# Editing a nanobody against a Pyrobaculum PaREP1 protein

The target is a PaREP1 domain-containing protein from the archaeon Pyrobaculum.

Target sequence: MDIVLEKPWKNLKEYVKARLDEAVVELRLALVLLAEGYTRNAAGKAFQAFKSYLAAVAGEQRDKLAASFKDVDRIIAYMPTRAVAKISSTLGLEREGRIALALHQYQYNGPDPEGVMSLYPDRESAKNDICWLAKRLMELIGTEIDTYIKVCNST

The site is mostly helical. Nonpolar target residues such as V16, L20, V24, V57 and I141 lie among charged ones, including K13, K17, D21 and E60, and a loop runs from G142 to I145. The binder is a nanobody, whose binding loops are called CDR1, CDR2 and CDR3.

Starting nanobody: QVQLVESGGGLVQAGGSLRLSCAASGRTDDIWGMGWFRQAPGKEREFVAVVLVSSGITDYAHSVKGRFTISRDNAKNTVYLQMNSLKPEDTAVYYCAVRVLGDLLGRNYYWGQGTQVTVSS

In silico complex, binder last:
Amino acid sequence: MDIVLEKPWKNLKEYVKARLDEAVVELRLALVLLAEGYTRNAAGKAFQAFKSYLAAVAGEQRDKLAASFKDVDRIIAYMPTRAVAKISSTLGLEREGRIALALHQYQYNGPDPEGVMSLYPDRESAKNDICWLAKRLMELIGTEIDTYIKVCNST
Amino acid sequence: QVQLVESGGGLVQAGGSLRLSCAASGRTDDIWGMGWFRQAPGKEREFVAVVLVSSGITDYAHSVKGRFTISRDNAKNTVYLQMNSLKPEDTAVYYCAVRVLGDLLGRNYYWGQGTQVTVSS
Repeated sequence: MDIVLEKPWKNLKEYVKARLDEAVVELRLALVLLAEGYTRNAAGKAFQAFKSYLAAVAGEQRDKLAASFKDVDRIIAYMPTRAVAKISSTLGLEREGRIALALHQYQYNGPDPEGVMSLYPDRESAKNDICWLAKRLMELIGTEIDTYIKVCNST
Repeated sequence: QVQLVESGGGLVQAGGSLRLSCAASGRTDDIWGMGWFRQAPGKEREFVAVVLVSSGITDYAHSVKGRFTISRDNAKNTVYLQMNSLKPEDTAVYYCAVRVLGDLLGRNYYWGQGTQVTVSS
């Protein structure tokens, strides 16, 4: 991530554009890592792509969030992981948020057949949710990434 | 808010080329993505190509990759689709589309009127 970010309170339009570009870049990286079999790293990038997209939408929907957070501008700017569930629910992205947070957990814990530290018993179950979230993000952003077809549409 | 005017469609023989243009006016500072979709008779509208305005990142539908090129003229807020090696299955109405800031949750495109491309055998 080499993009220089304006603060949302200084230039909201540029902040939103930068976060959308970042979401596309992170999503492309997630799919490349998934194609190479690095499911933990791919899950981490998919989570980061979702957070970047969420920050863009949160910037646009500041007023909806202002009642729920003391310092909404810092929450939008930093998009802390602890805020992701509440922001996602408030903005109508609850399913996407839950899956993104599960992938964040998988990034750290890997496959867990017993379900103690991760919701994903194996790499294939994590791959399915990485692909699901990638498809959702492409729809929400309005783009189509060729790597998705190669890695997620394989039979 | 945003007005889109397409041009460049027409009738062409298989193997030929066409260049579509789409000029944007109005709230052009809010545009962050510009692209093309197409709709053949009896089929759903499908994605063709997109360019992100700030980064210049482009993406293409698998069916057109290597044959079509999307480009943008920054000074004129105009996007182009260069279509080479055209096939009869490329026959469709081609729509210019943009995404604007302030409408991300809506997932709405603003659409042009469409331009007909017909590729004969």

Residues are numbered sequentially along each chain, not by an antibody scheme. Every structure and binding outcome here is computed, and none has been measured.

1. S55→Y enlarges a CDR2 serine that rests against target D21 and hydrogen-bonds to it. The edit is predicted to weaken binding, so the starting design remains the running best. Tyrosine reaches target M1 and I3 and still touches D21, now with a backbone hydrogen bond. A small polar side chain may suit this acidic neighbor better.

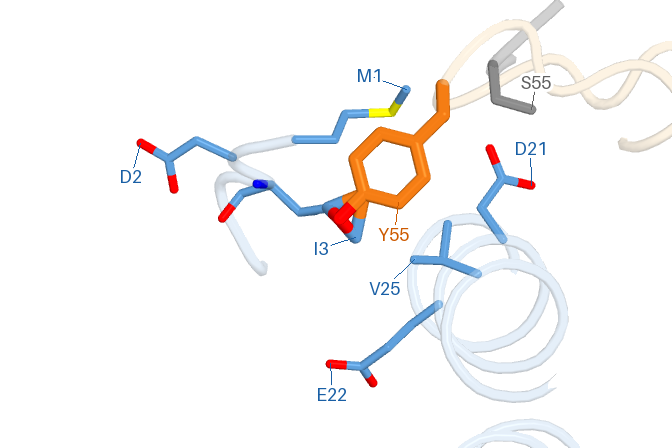
S55→Y near target M1, I3 and D21, with the old side chain gray, the new one orange and target residues blue. Each close-up shows one of several predicted models, with close polar atoms joined by dashes; the discussion ignores those that don't recur across predictions.

2. D29→T removes a charge from CDR1, where aspartate makes a backbone hydrogen bond to target K17. Predicted affinity is about the same, and the edit is dropped. Threonine keeps the bond, probably because a backbone interaction depends little on the side chain.

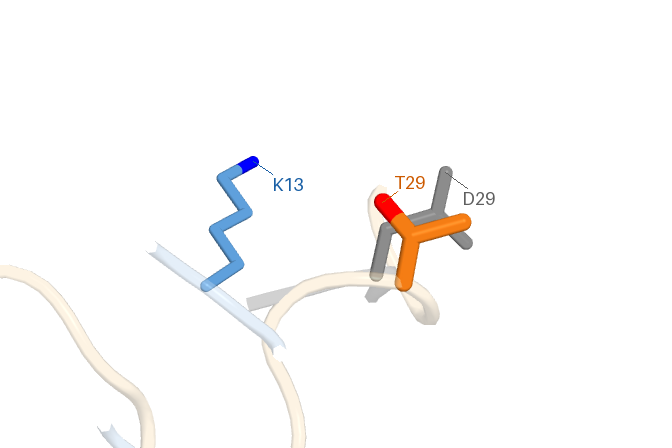
D29→T beside target K13.

3. V50→P/L105→P/Y109→T alters two loops. In CDR2, V50 grazes target T143; in CDR3, L105 lies against target V57, Q61 and L93, and Y109 hydrogen-bonds to the backbone of target G142. The variant scores far below the running best. The model cannot place it reliably, so its contacts are unknown. Prolines restrict the backbone and could distort the loops, but no single edit can be blamed.

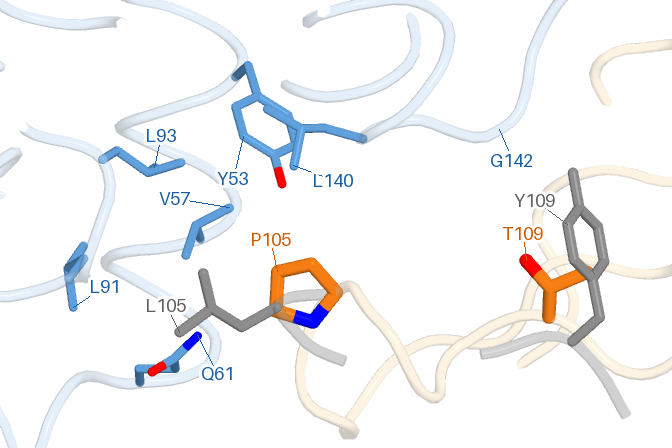
L105→P and Y109→T with target V57, Q61, L93 and G142.

4. L104→K/L105→Y replaces adjacent CDR3 leucines. L104 nestles among target L20, A56, V57 and E60, with a backbone hydrogen bond to E60, while L105 covers target V57, Q61 and L93. By the model, this variant is much less likely to bind. No dependable pose emerges. Burying lysine's charge among largely nonpolar groups could be costly, though the tyrosine might also be responsible.

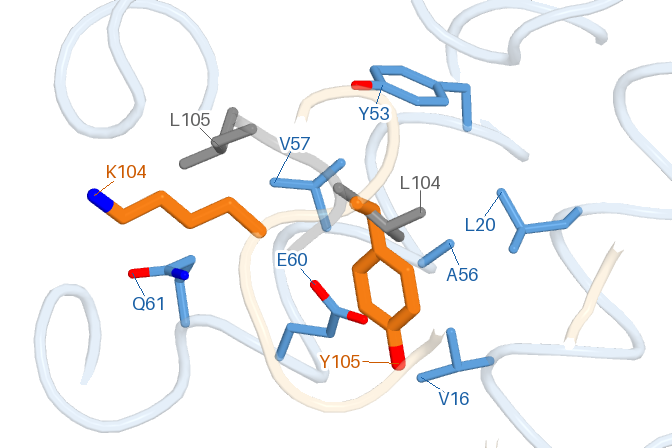
L104→K/L105→Y laid onto the running best's pose, near target L20, A56, V57 and E60.

5. L101→W/L104→R/R107→G changes CDR3 at three places. L101 touches target K13, V16 and K17, L104 occupies the patch around target L20, and R107 leans on target L140 near the like-charged R136. The predicted effect is strongly negative. With the binding geometry uncertain, crowding by tryptophan and burial of the new arginine are only possible explanations.

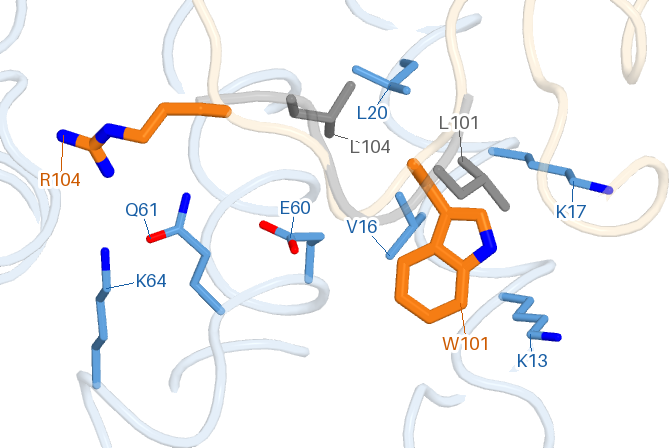
L101→W and L104→R with target K13, V16, K17, L20 and E60.

6. L104→I/L105→N/R107→W replaces both leucines that meet target V57, along with the arginine on target L140. Predicted affinity is far lower, leaving the starting design as the running best. The model settles on no convincing arrangement. Polar asparagine may serve the nonpolar patch poorly, and either of the other edits could spoil the fit.

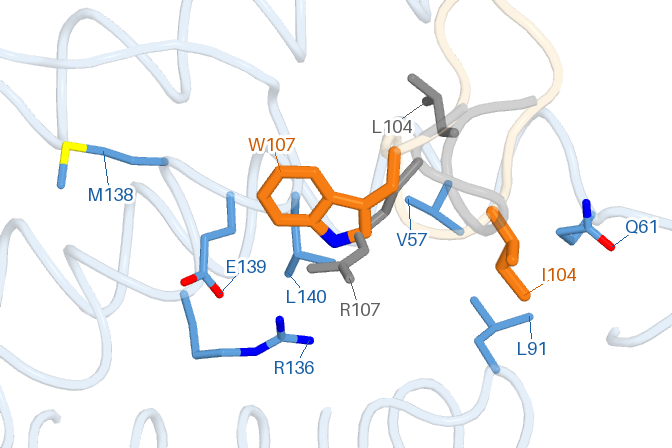
L104→I and R107→W laid onto the running best's pose, near target V57, R136 and L140.

7. L101→I swaps in an isomer of the CDR3 leucine that touches target K13, V16 and K17. This is predicted to strengthen binding greatly, and the variant becomes the running best. Isoleucine has the same partners; elsewhere, binder W32 gains contact with target V24, and binder S55 no longer rests on target D21. Branching nearer the backbone may steady the loop, but the contacts do not explain so large a gain.

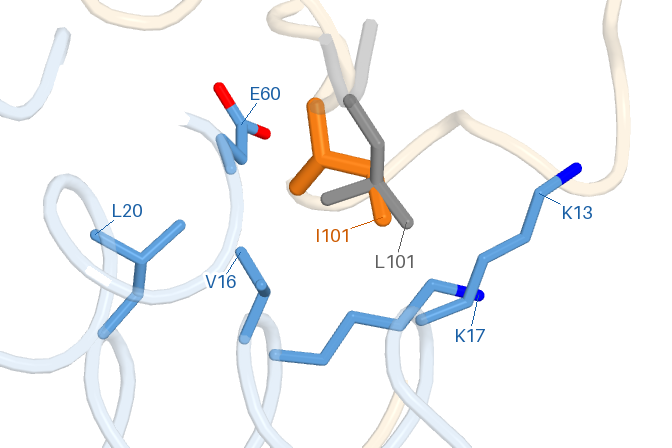
L101→I among target K13, V16 and K17.

8. L52→F puts an aromatic ring in CDR2, where leucine meets target V24. The variant scores roughly level with the running best and is not kept. Phenylalanine adds target I141 and T143 as partners, but binder W32 loses target V24, and hydrogen bonds to target R28 and D146 disappear. The gains and losses may cancel.

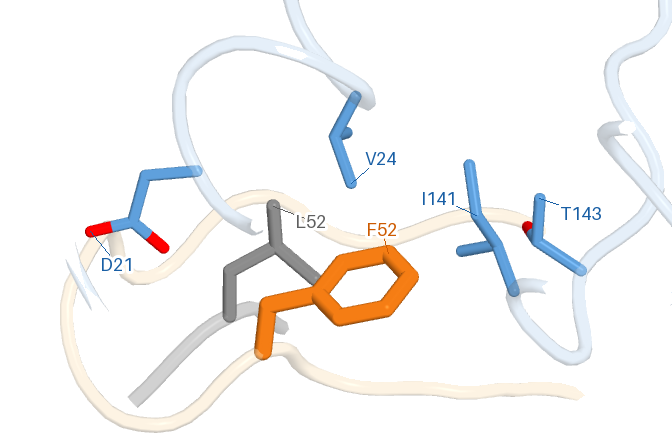
L52→F with target V24, I141 and T143.

9. L105→Y changes only the CDR3 leucine lying on target V57, Q61 and L93. Predicted affinity is much lower. Tyrosine trades that packing for a hydrogen bond to the backbone of target L91, while binder R99 and D103 lose bonds to target L140 and E60, respectively. The larger ring seems to fit badly, which could by itself account for variant 4's decline.

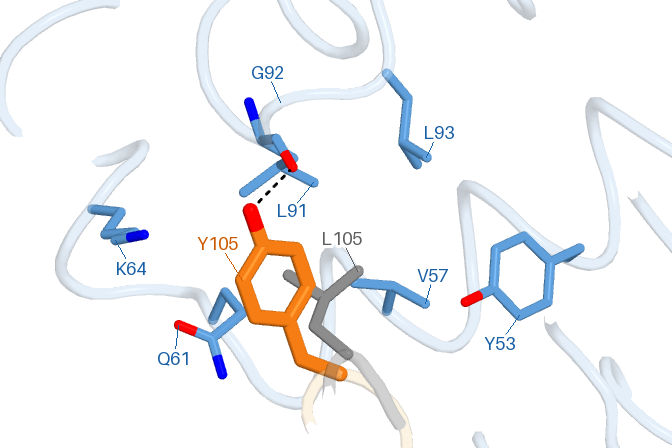
L105→Y near target V57, Q61, L91 and L93.

10. I31→E/V50→N/R99→L edits each CDR. I31 brushes target K17, V50 skims target T143 and E144, and R99 lies against target I141 and G142 while hydrogen-bonding to the backbone of L140 and I141. The predicted effect is negative. E31 gains a backbone bond to K17 and N50 stays marginal, but L99 retains only G142. Losing arginine's hydrogen bonds is a plausible cause, although it is not tested alone.

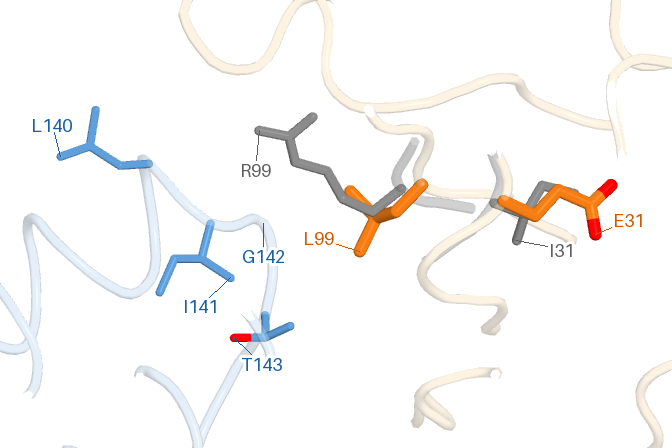
R99→L and I31→E, with target L140, I141, G142 and T143.

11. W32→Y/G106→K/Y109→W spans CDR1 and CDR3. W32 touches target K17, L20, V24, I141 and T143 and hydrogen-bonds to D21. G106 has no lasting partner, and Y109 touches target G142 and bonds to its backbone. The variant is more likely to bind, by the model, and all three edits join the running best. Y32 keeps L20 and I141 and adds a hydrogen bond to the I141 backbone, K106 stays free, and W109 rests on G142 without the bond. Binder S55 also gains hydrogen bonds to target D21. Tyrosine's new bond may help, though this comparison cannot separate the edits.

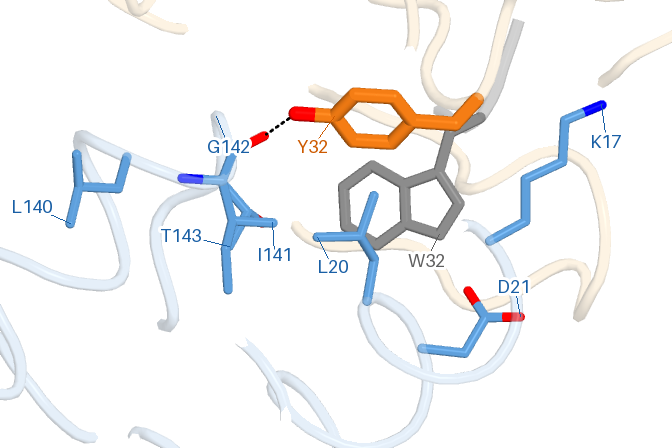
W32→Y with target K17, L20, D21 and I141.

12. S54→N/R107→G/W109→Y replaces a CDR2 serine on the fringe of target E14, K17 and D21, plus the CDR3 residues on target L140 and G142. Predicted affinity is essentially unchanged, and the running best stands. N54 meets K17 and hydrogen-bonds to D21, G107 loses contact, and Y109 only grazes the target loop. The new bond and relief of repulsion from target R136 may offset the lost packing.

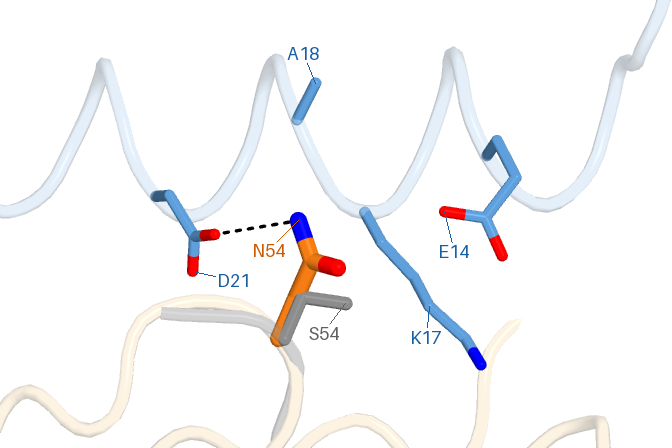
S54→N near target E14, K17 and D21.

13. T58→Y/L104→H/R107→N alters a CDR2 threonine with a backbone bond to target R28, the leucine among target L20, A56, V57 and E60, and the arginine on target L140. Together they are predicted to weaken binding sharply. Y58 preserves its bond, and N107 just reaches target E139. H104 hydrogen-bonds to target Y53 and E60 but leaves L20, A56 and V57. That lost nonpolar contact is the likeliest cause, though the other edits may contribute.

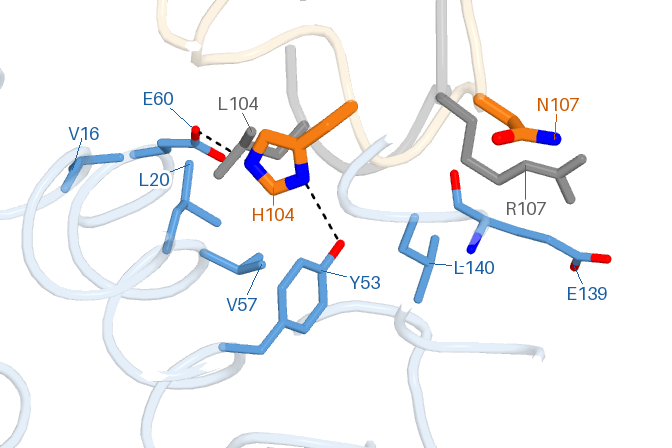
L104→H and R107→N with target L20, Y53, E60, E139 and L140.

14. Y32→W undoes one earlier edit, removing the tyrosine that touches target L20 and I141 and bonds to the I141 backbone. The variant scores below the running best. Tryptophan additionally covers target K17 and V24 but lacks that bond, and binder V50 and D59 lose interactions with target T143. This isolates a benefit of tyrosine in the current design and suggests that its well-placed hydroxyl outweighs broader contact.

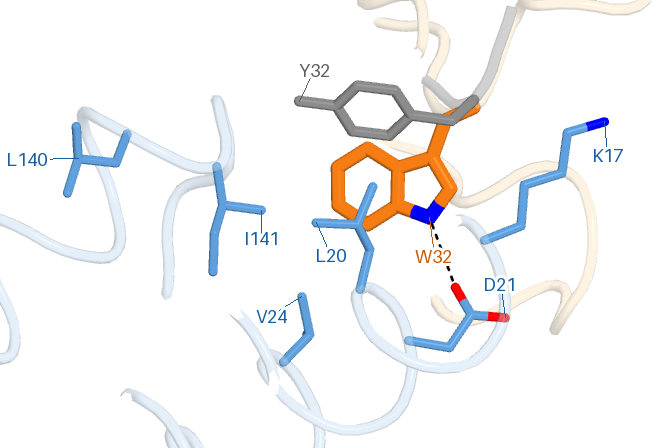
Y32→W among target K17, L20, V24 and I141.

15. G33→L/L52→F changes a CDR1 glycine with no stable target contact and the CDR2 leucine now touching target D21 and V24. Predicted affinity is higher, and both edits are kept. L33 reaches target G142, F52 spans target V24, I141 and T143, and binder I57 meets V24, although binder R99 loses its bond to I141. Fuller packing beside the target loop probably helps. L52→F was neutral in variant 8, but the surrounding design has since changed, so L33 cannot take sole credit.

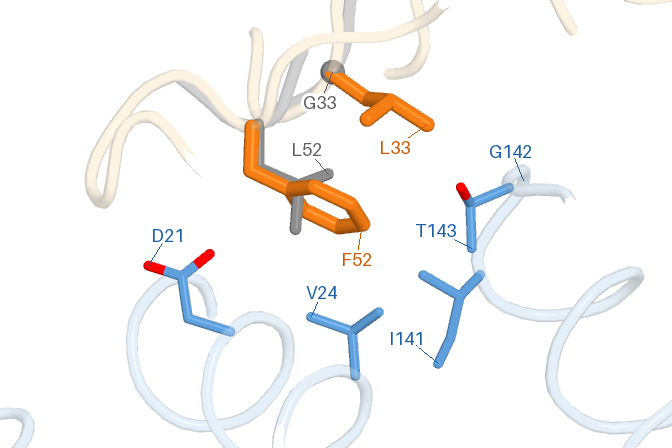
G33→L/L52→F with target V24, I141, G142 and T143.

The overall best is variant 15, which carries W32→Y/G33→L/L52→F/L101→I/G106→K/Y109→W. Its predicted affinity is far higher than the starting design's, and its interface is modelled with confidence.

Final nanobody: QVQLVESGGGLVQAGGSLRLSCAASGRTDDIYLMGWFRQAPGKEREFVAVVFVSSGITDYAHSVKGRFTISRDNAKNTVYLQMNSLKPEDTAVYYCAVRVIGDLLKRNWYWGQGTQVTVSS

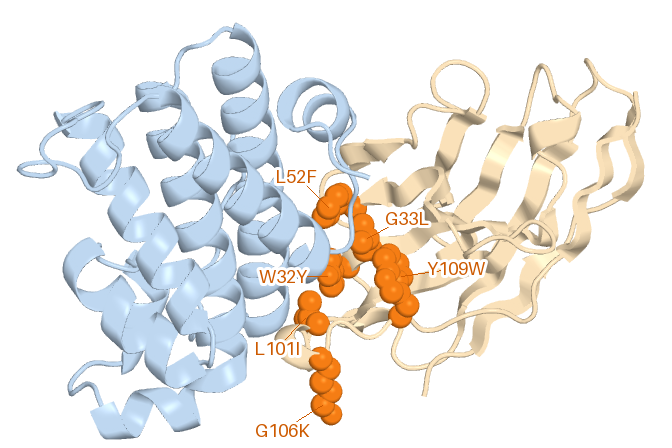
The final complex, with the target pale blue, the binder pale orange and side chains that differ from the start as orange spheres.

The predictions favor a binder with aliphatic side chains in CDR3: isoleucine at 101 against target K13, V16 and K17, leucine at 104 against target L20, A56 and V57, and leucine at 105 against target V57 and L93. Single edits support the choices at 101 and 105. Every replacement of L104 fares badly, but always alongside other edits.

Around target L140 to T143, the predictions favor tyrosine at binder position 32 and probably arginine at 99, both bonding to the target backbone, with the nonpolar pair L33 and F52 adding packing. Small, polar serine is preferred to tyrosine at binder position 55, while positions 29, 54, 107 and 109 appear more tolerant. The model argues against tyrosine at 105 and tryptophan at 32 and, less directly, against proline at 105 or charged and polar replacements for the leucine pair, even when these offer new hydrogen bonds.